The target is a glycoprotein from Shigella, possibly a single domain of it.

Target sequence: MASLDLSYLDLSELPPIPSTVNTLNLENNCLTCLDFADNASLVNINLSFNKIKTITFPNESKLENIYINHNDLESLDFKNQNSLINLEAQNNNLTKN

Starting minibinder: MSEEWKRLTPVAKPAFDNKIDELLREYEEATDPDEKERIRRLLIKIAEQYMDLLLQGFEPDEELRERFNKVLALKEEYKQ

Structure prediction before any mutation:
Amino acid sequence: MASLDLSYLDLSELPPIPSTVNTLNLENNCLTCLDFADNASLVNINLSFNKIKTITFPNESKLENIYINHNDLESLDFKNQNSLINLEAQNNNLTKN
Amino acid sequence: MSEEWKRLTPVAKPAFDNKIDELLREYEEATDPDEKERIRRLLIKIAEQYMDLLLQGFEPDEELRERFNKVLALKEEYKQ
């Protein structure tokens, strides 16, 4: 189980996140499309202040805390996030559904 | 484990190197003390993030050590 902080690096593409990472900070980058299907160990993820339009979560998700404020999400589907405690998704494009 | 962390290096290392170089340049160009302090704090944060990756098995090269020395000098300069 590991923490990985890649915040404030102007990243435009998701680097290959090791499968043992449970706490991931990608705050304040330029990410647009994220696929975390292979990262089932994630518990905490901060994606705030990016340009995210699409995101894929693991099928057997352990995510408890998701911060994805200030992005470009057009829809919000967190139904299968059965461990979720905190979700912050303000300042997105969700009202245009 | 170490193989997964090795795959991170080709993306993460350039991102850290480029950001540190950018912030060092902005620090030298800034004249507003509040802006210089903001940049200094961000430089220290980024260096600490990078150092955490070294603990996962990143091997520093000479350019990385030079970058860290510059950030450390900024940290010591403002602790007086």
């Amino acid at each position: 189980m590991a923490s990985l902080d890649l915040s404030y690096l102007d990243l435009s593409e998701l680097p290959p996140i090791p499968s043992t990472v449970n706490t991931l900070n990608l705050e304040n980058n330029c990410l647009t499309c994220l696929d975390f299907a292979d990262n089932a160990s994630l518990v905490n993820i901060n994606l705030s202040f990016n340009k995210i339009k699409t995101i894929t979560f693991p099928n057997e998700s352990k995510l408890e805390n998701i911060y994805i404020n200030h992005n470009d999400l057009e829809s919000l589907d967190f139904k299968n996030q059965n461990s979720l405690i905190n979700l912050e998704a303000q300042n997105n494009n969700l009202t245009k559904n | 484990m170490s193989e997964e962390w090795k795959r991170l290096t080709p993306v993460a290392k350039p991102a850290f190197d480029n950001k540190i170089d950018e912030l060092l340049r902005e620090y030298e160009e800034a004249t507003d003390p509040d802006e210089k302090e903001r940049i200094r704090r961000l430089l220290i944060k980024i260096a600490e993030q990078y150092m955490d990756l070294l603990l996962q098995g990143f091997e520093p090269d000479e350019e990385l050590r030079e970058r860290f020395n510059k950030v450390l000098a900024l940290k010591e300069e403002y602790k007086q």

All structures and binding effects here are computed predictions, not measurements.

## Round 1

The binder's Lys45, in helix 2, salt-bridges target Asp5 and contacts Ser7 and Tyr8; binder Ala15, Pro33 and Leu53 contribute little or no contact. Does predicted binding get better or worse with Ala15 to Arg, Pro33 to Glu, Lys45 to Asp and Leu53 to Ala?

Much worse, with no reliable pose. Asp45 may repel the aspartate that lysine attracted.

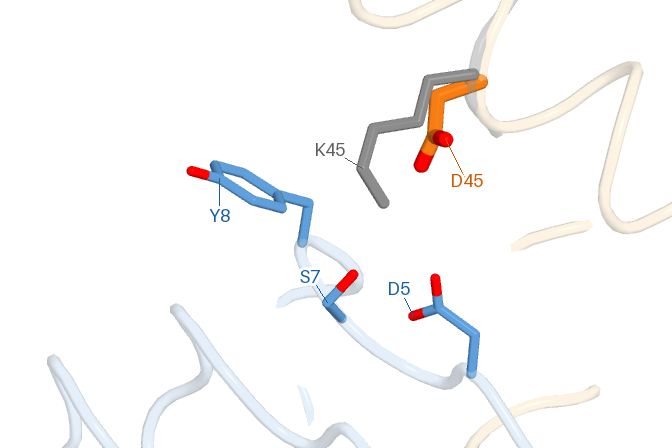
Lys45 to Asp, overlaid on the earlier pose near Asp5, Ser7 and Tyr8, with the old side chain gray, the new orange and target residues blue. These views use one predicted model apiece and draw its polar contacts as dashes; the description keeps to bonds found in a majority of the models.

## Round 2

In helix 1, Glu4 hydrogen-bonds to target Ser19, Leu8 rests on target Leu4 and Pro15, and Glu22 lies near the target's like-charged Asp10. Helix 2's Ile46 grazes target Tyr8 and Leu9. Are Glu4 to Arg, Leu8 to Thr, Glu22 to Ser and Ile46 to Thr enhancing, neutral or detrimental?

Strongly detrimental to predicted affinity, and the placement is uncertain. Small, polar threonines probably cover these nonpolar spots poorly.

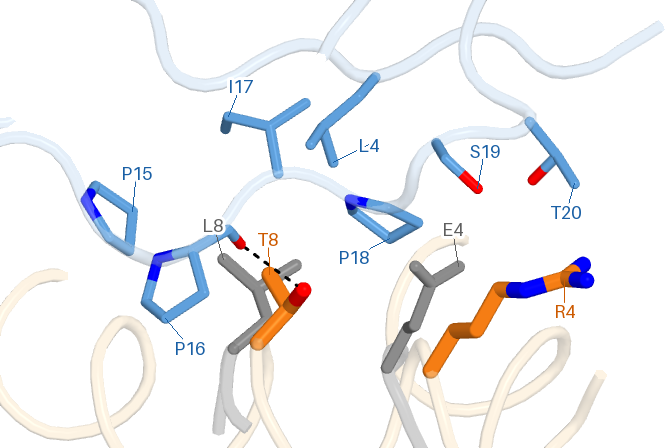
Glu4 to Arg and Leu8 to Thr near target Leu4, Pro15, Pro18 and Ser19.

## Round 3

Helix 1's Trp5 covers target Ala2, Leu4, Pro18 and Val21, alongside Leu8. Helix 2's Gln49 hydrogen-bonds to the target backbone at Asp5 and Ser7. Can you make Trp5 to Phe, Leu8 to Glu and Gln49 to Lys without losing binding?

No, predicted binding drops sharply, without a dependable pose. Glu8 may bury a charge, and lysine cannot both donate and accept hydrogen bonds as glutamine does.

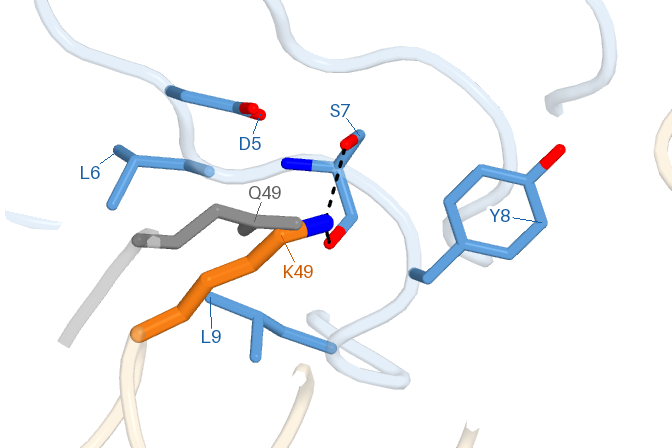
Gln49 to Lys near target Asp5 and Ser7.

## Round 4

Trp5 and Leu8 share target Leu4, while Lys19, further along helix 1, lies on target Leu9 and salt-bridges Asp10. Briefly, what do Trp5 to Tyr, Leu8 to Phe and Lys19 to Trp do?

They severely impair predicted binding, leaving the pose unresolved. Tryptophan cannot form the salt bridge, which is one plausible cause.

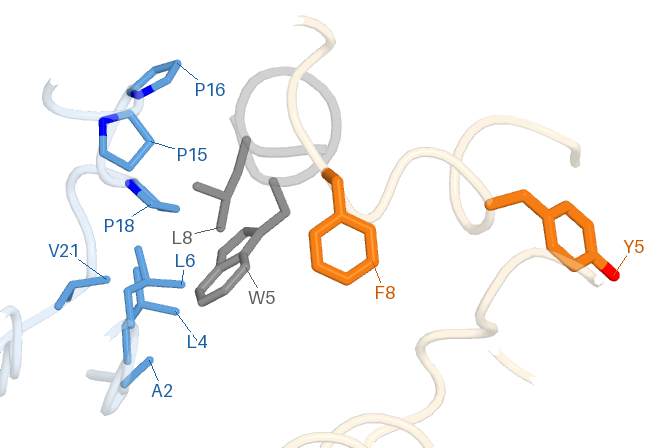
Trp5 to Tyr and Leu8 to Phe, overlaid on the earlier pose near target Leu4, Pro15 and Pro18.

## Round 5

Helix 1's Phe16 covers target Leu6 and Leu9. In helix 2, Leu42 and Lys45 flank target Tyr8, and Leu53 brushes target Leu4 and Leu6. Do Phe16 to Met, Leu42 to Ala, Lys45 to Arg and Leu53 to Met help?

No, predicted binding is weaker. Met53 reaches target Leu6, but Met16 loses it and Ala42 loses Tyr8. Arg45 keeps only Tyr8, suggesting that positive charge alone does not secure the Asp5 salt bridge.

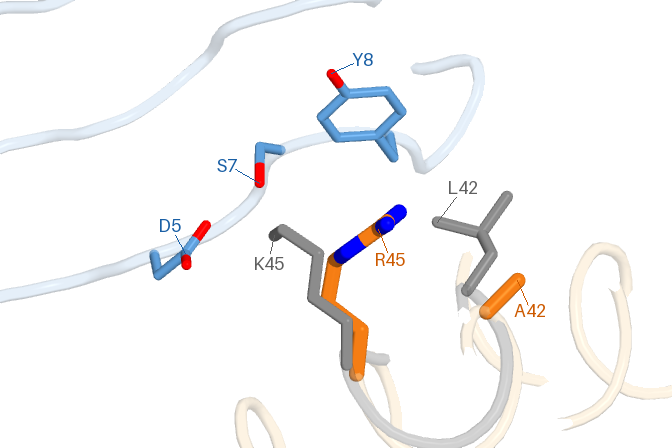
Lys45 to Arg and Leu42 to Ala near target Asp5, Ser7 and Tyr8.

## Round 6

Leu8 sits on target Leu4 and Pro15, while Lys19 and Glu22 both face target Asp10. Are Leu8 to Phe, Lys19 to Ile and Glu22 to Gln predicted to strengthen or weaken binding?

They are predicted to weaken it greatly, and no convincing pose emerges. Any relief from removing Glu22's charge may be outweighed by the lost salt bridge or the bulkier Phe8.

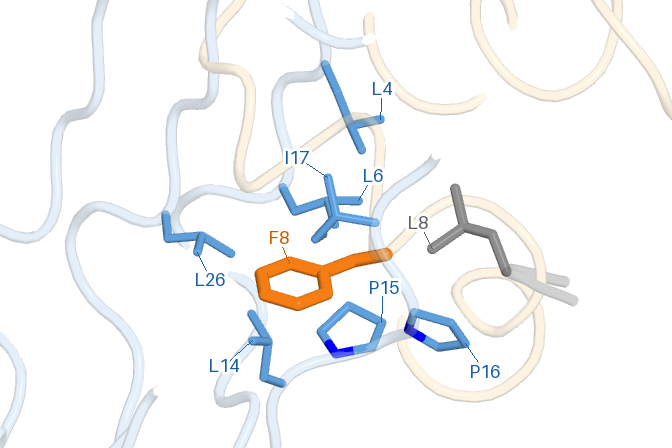
Leu8 to Phe, overlaid on the earlier pose near target Leu4, Pro15 and Pro16.

## Round 7

Trp5 spans target Ala2, Leu4, Pro18 and Val21, and helix 1's Ala12 only grazes target Leu6. Glu37 in helix 2 and Phe58 in a loop make no steady contact. Is binding better or worse with Trp5 to Phe, Ala12 to Leu, Glu37 to Asp and Phe58 to Gly?

Better, the prediction says, so this becomes the current lead. Phe5 keeps target Ala2 and Pro18, and Leu12 reaches target Leu6, Leu11 and Pro15. Leu8 shifts from target Leu4 toward Pro16 and Pro18, and binder Gln56 gains a hydrogen bond to target Ser3's backbone. Leucine plausibly fills a hydrophobic gap, though no mutation is tested alone.

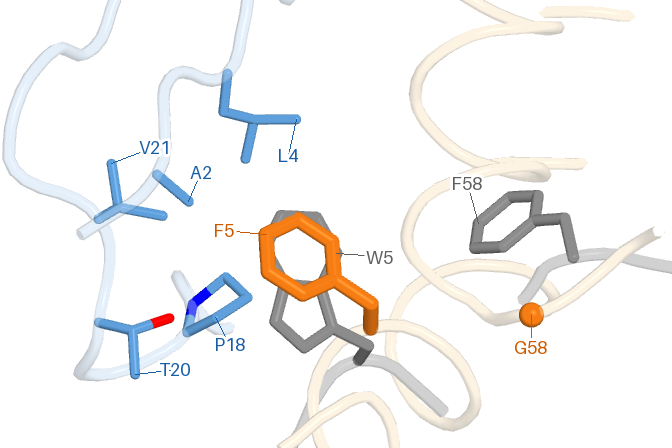
Trp5 to Phe and Phe58 to Gly, with target Ala2, Leu4, Pro18 and Val21.

## Round 8

Phe5 and Leu12 hold those nonpolar target patches, while helix 2's Asp52 skims target Ser3 and Gln56 bonds to its backbone. How would you classify Phe5 to Lys, Leu12 to Gln, Asp52 to Glu and Gln56 to Phe?

As highly detrimental to predicted binding, with no trustworthy pose. The chemistry looks inverted: polar groups face hydrophobic surface, and a nonpolar ring replaces a hydrogen-bonding amide.

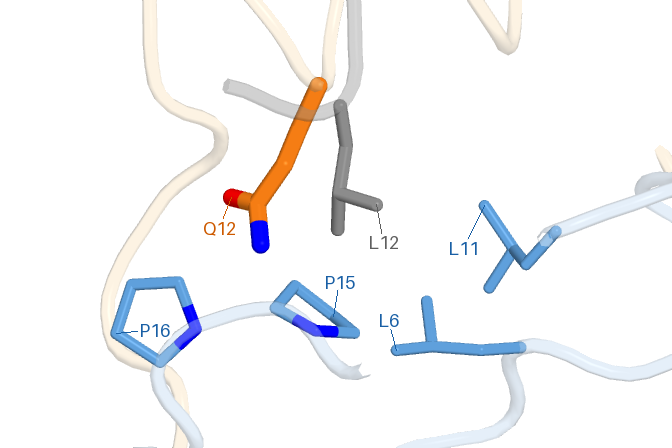
Leu12 to Gln, overlaid on the earlier pose near target Leu6, Leu11 and Pro15.

## Round 9

Leu12 covers target Leu6, Leu11 and Pro15, Ile46 now lies against target Tyr8 and Leu9, and Gln49 bonds to target Asp5 and Ser7. Is it safe to make Leu12 to Pro, Ile46 to Leu and Gln49 to Arg?

No, binding is expected to fall steeply, and the pose is unclear. Proline probably disrupts helix 1, and arginine may not fit glutamine's hydrogen-bond geometry.

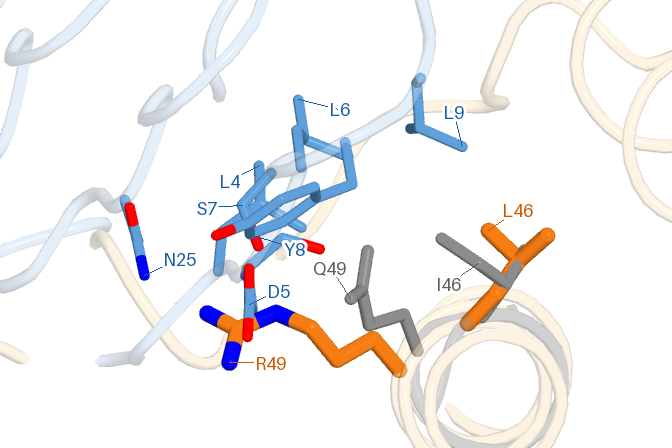
Gln49 to Arg and Ile46 to Leu, overlaid on the earlier pose near target Asp5, Ser7, Tyr8 and Leu9.

## Round 10

Glu4 bonds to target Ser19, Leu8 lies across target Pro15, Pro16 and Pro18, and Gln49 and Gln56 grip the target backbone. In short, what do Glu4 to Val, Leu8 to Trp, Gln49 to Val and Gln56 to Asn do?

They badly impair predicted binding. Trp8 adds target Met1, Leu4 and a backbone bond to Pro16, but the other three positions lose their hydrogen bonds and binder Phe5 loses its packing. One large ring apparently cannot compensate.

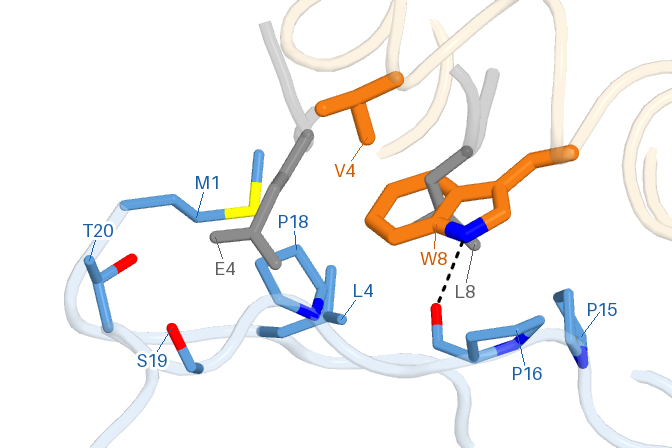
Leu8 to Trp and Glu4 to Val near target Pro15, Pro16, Pro18 and Ser19.

## Round 11

The binder's terminal Met1, helix 1's Asp21 and helix 2's Ala47 have no steady target contact. Do Met1 to Ser, Asp21 to Glu and Ala47 to Met make it bind better?

Yes, predicted binding goes up, making this the current lead. Ser1's backbone hydrogen-bonds to target Thr20, Glu21 and Met47 stay off the interface, and Leu12 loses target Leu11. These contacts do not readily explain the gain.

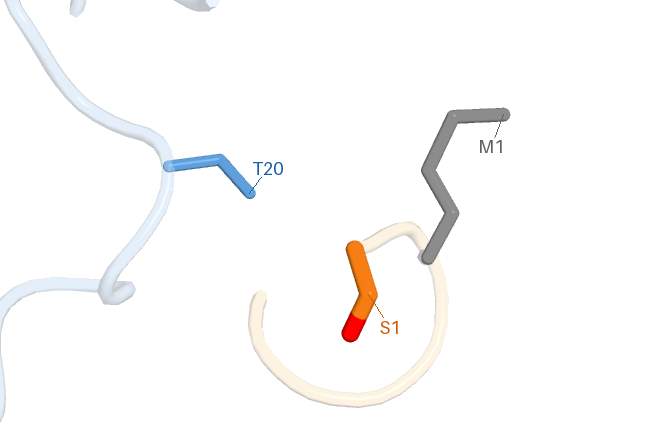
Met1 to Ser beside target Thr20.

## Round 12

Glu4 bonds to target Ser19 and Gln56 to target Ser3, Phe16 covers target Leu6 and Leu9, and Leu53 grazes target Leu4. Should Glu4 to Ser, Phe16 to Met, Leu53 to Ser and Gln56 to Arg strengthen or weaken binding?

They are predicted to weaken it greatly. Arg56 preserves the backbone bond, but Ser4 loses target Ser19, Ser53 loses contact, and Met16 again misses target Leu6. Serine is probably too short to replace Glu4.

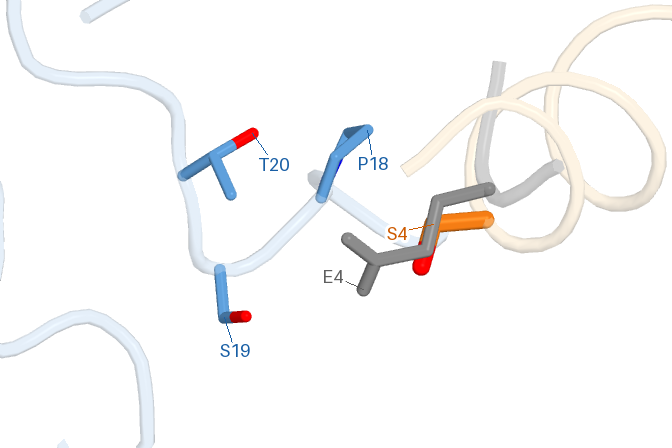
Glu4 to Ser near target Pro18, Ser19 and Thr20.

## Round 13

Leu12 and Phe16 both lean on target Leu6, and Gln49 bonds to the backbone of target Asp5 and Ser7. Does binding get better or worse with Leu12 to Ile, Phe16 to Ala and Gln49 to His?

Far worse, by prediction. Ile12 keeps leucine's contacts and adds target Leu11, but Ala16 scarcely reaches Leu9, and His49 bonds to Asp5 without the backbone pair. Losing the ring and those bonds likely matters most.

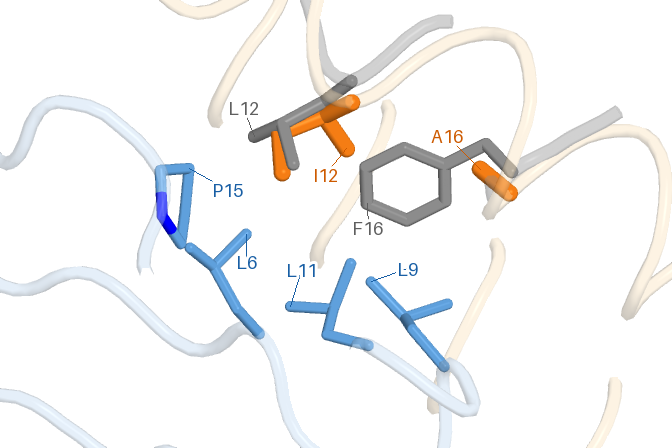
Leu12 to Ile and Phe16 to Ala near target Leu6, Leu9, Leu11 and Pro15.

## Round 14

Leu8 spans the target's three nearby prolines, while Lys45 and Gln49 both engage target Asp5 and Ser7. Are Leu8 to Phe, Lys45 to Leu and Gln49 to Asn enhancing, neutral or detrimental?

Detrimental to predicted affinity. Phe8 trades target Pro15 for Ile17, Leu45 retains only Tyr8, and the shorter Asn49 bonds to Asp5 but misses the backbone. The thinner polar network probably costs binding.

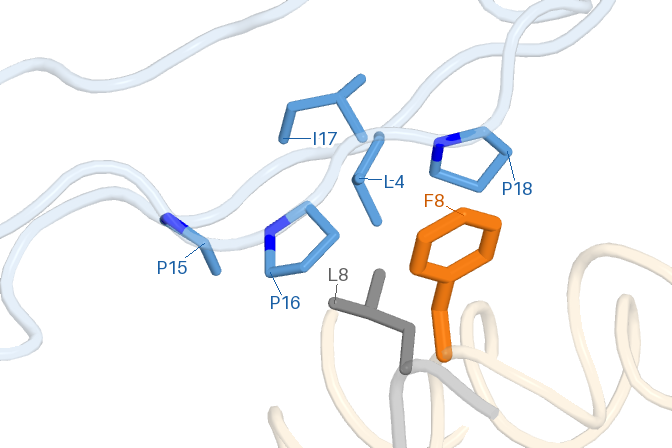
Leu8 to Phe near target Pro15, Pro16, Ile17 and Pro18.

## Round 15

Leu12 contacts target Leu6 and Pro15, Lys19 pairs with target Asp10, and Gln49 holds the target backbone. Can you make Leu12 to Trp, Lys19 to Val and Gln49 to His without losing binding?

No, predicted binding plunges and no pose is credible. Valine forfeits the salt bridge, and tryptophan may crowd the interface.

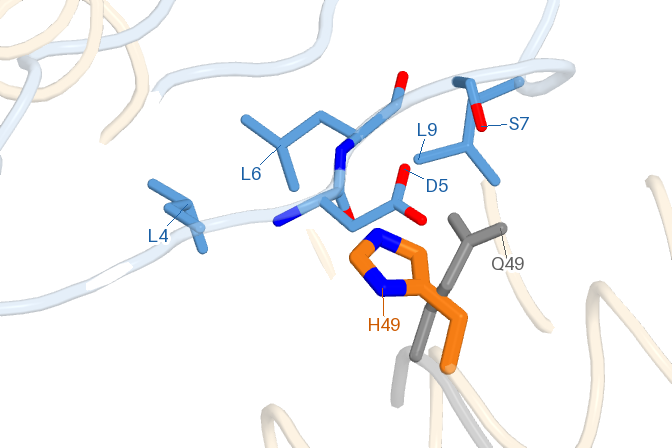
Gln49 to His, overlaid on the earlier pose near target Asp5, Leu6 and Ser7.

## Round 16

Leu12 rests on target Leu6 and Pro15, Lys19 and Lys45 pair with target Asp10 and Asp5, and Gln56 bonds to target Ser3. Briefly, what about Leu12 to Val, Lys19 to Leu, Lys45 to Arg and Gln56 to Val?

They greatly impair predicted binding, leaving the placement in doubt. Both salt bridges may be gone, since leucine is uncharged and Arg45 missed target Asp5 in round 5.

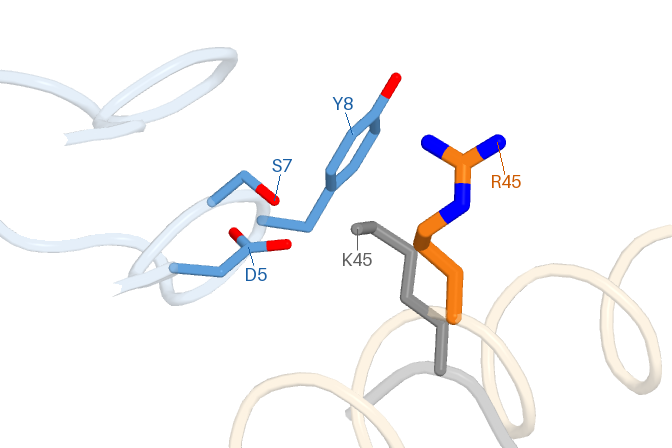
Lys45 to Arg, overlaid on the earlier pose near target Asp5, Ser7 and Tyr8.

## Round 17

Ser1, Glu4 and Gln49 hydrogen-bond to target Thr20, Ser19 and Ser7, respectively, and helix 1's Val11 skims target Pro15 and Pro16. Do Ser1 to Val, Glu4 to Asp, Val11 to Arg and Gln49 to Tyr improve binding?

No, predicted binding is much weaker, without a settled pose. Aspartate may fall short of target Ser19, and tyrosine lacks glutamine's amide.

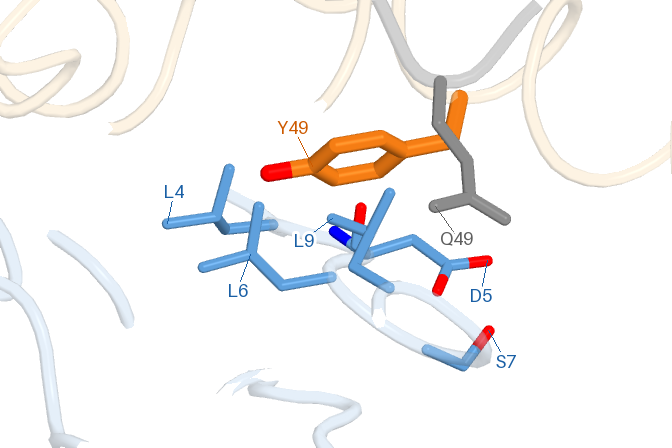
Gln49 to Tyr, overlaid on the earlier pose near target Asp5, Leu6 and Ser7.

## Round 18

Leu8 covers the target prolines, helix 1's Ala15 brushes target Leu9 and Leu11, Lys19 pairs with target Asp10, and Ile46 contacts target Tyr8 and Leu9. Are Leu8 to Ile, Ala15 to Leu, Lys19 to Arg and Ile46 to Ala predicted to strengthen or weaken binding?

They are predicted to weaken it substantially. Ile8 keeps the prolines and Leu15 gains packing, but Arg19 leaves target Asp10 for Tyr8 and Ala46 loses contact. Those losses probably dominate.

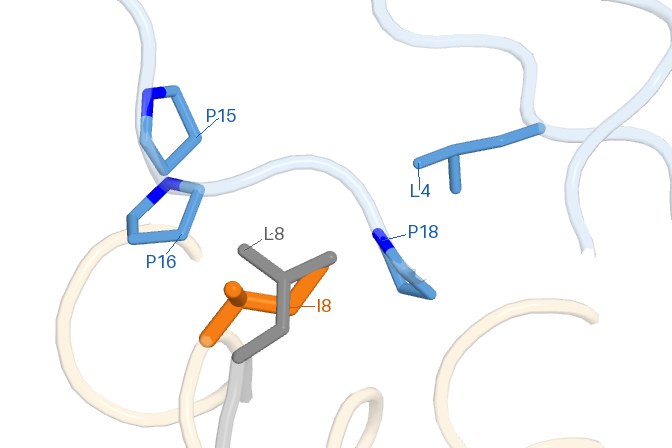
Leu8 to Ile near target Pro15, Pro16 and Pro18.

## Round 19

Leu12 touches target Leu6 and Pro15, Lys45 engages target Asp5, Ser7 and Tyr8, and Leu53 grazes target Leu4. Is binding better or worse with Leu12 to Tyr, Lys45 to Leu and Leu53 to Asp?

Much worse, in the prediction. Tyr12 and Asp53 gain backbone bonds to target Pro16 and Asp5, respectively, but Leu45 keeps only Tyr8 and binder Gln56 loses its bond. The additions apparently cannot offset those losses.

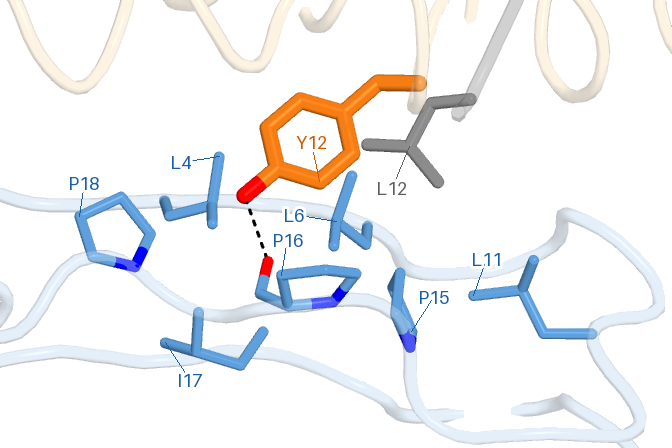
Leu12 to Tyr near target Leu4, Leu6, Pro15 and Pro16.

## What the target wants

The best design combines the mutations of rounds 7 and 11, and is predicted to bind far better than the start, with a confidently modelled interface.

Final sequence: SSEEFKRLTPVLKPAFDNKIEELLREYEEATDPDEKDRIRRLLIKIMEQYMDLLLQGGEPDEELRERFNKVLALKEEYKQ

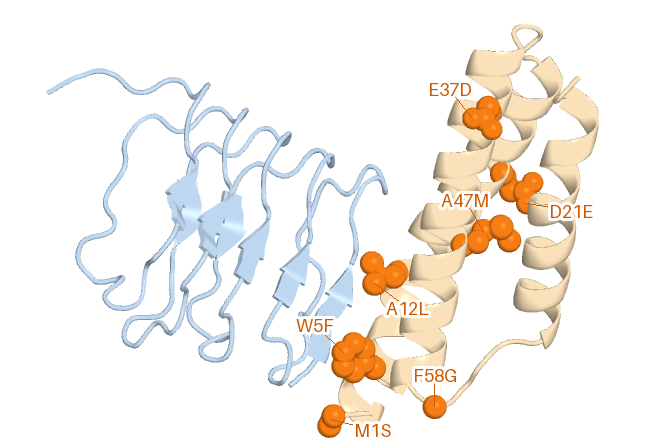
The final complex, with the target pale blue, the binder pale orange and side chains changed from the start as orange spheres.

Because mutations always came in groups, preferences at single positions are inferences. The predictions favor a hydrophobic stripe on helix 1, where Phe5, Leu8, Leu12 and Phe16 cover the target's Leu4, Leu6, Leu9, Pro15, Pro16 and Pro18. On helix 2, they favor nonpolar Leu42 and Ile46 against target Tyr8.

Around this packing, the favored polar side chains are long: Lys19 and Lys45 for target Asp10 and Asp5, Glu4 for target Ser19, and Gln49 and Gln56 for the target backbone at Asp5, Ser7 and Ser3.

The predictions argue against putting charges, polar groups or proline in the stripe, enlarging Leu8 or Leu12 to aromatics, shrinking Phe16 or Ile46, and replacing Gln49 or either lysine, even with a close chemical relative.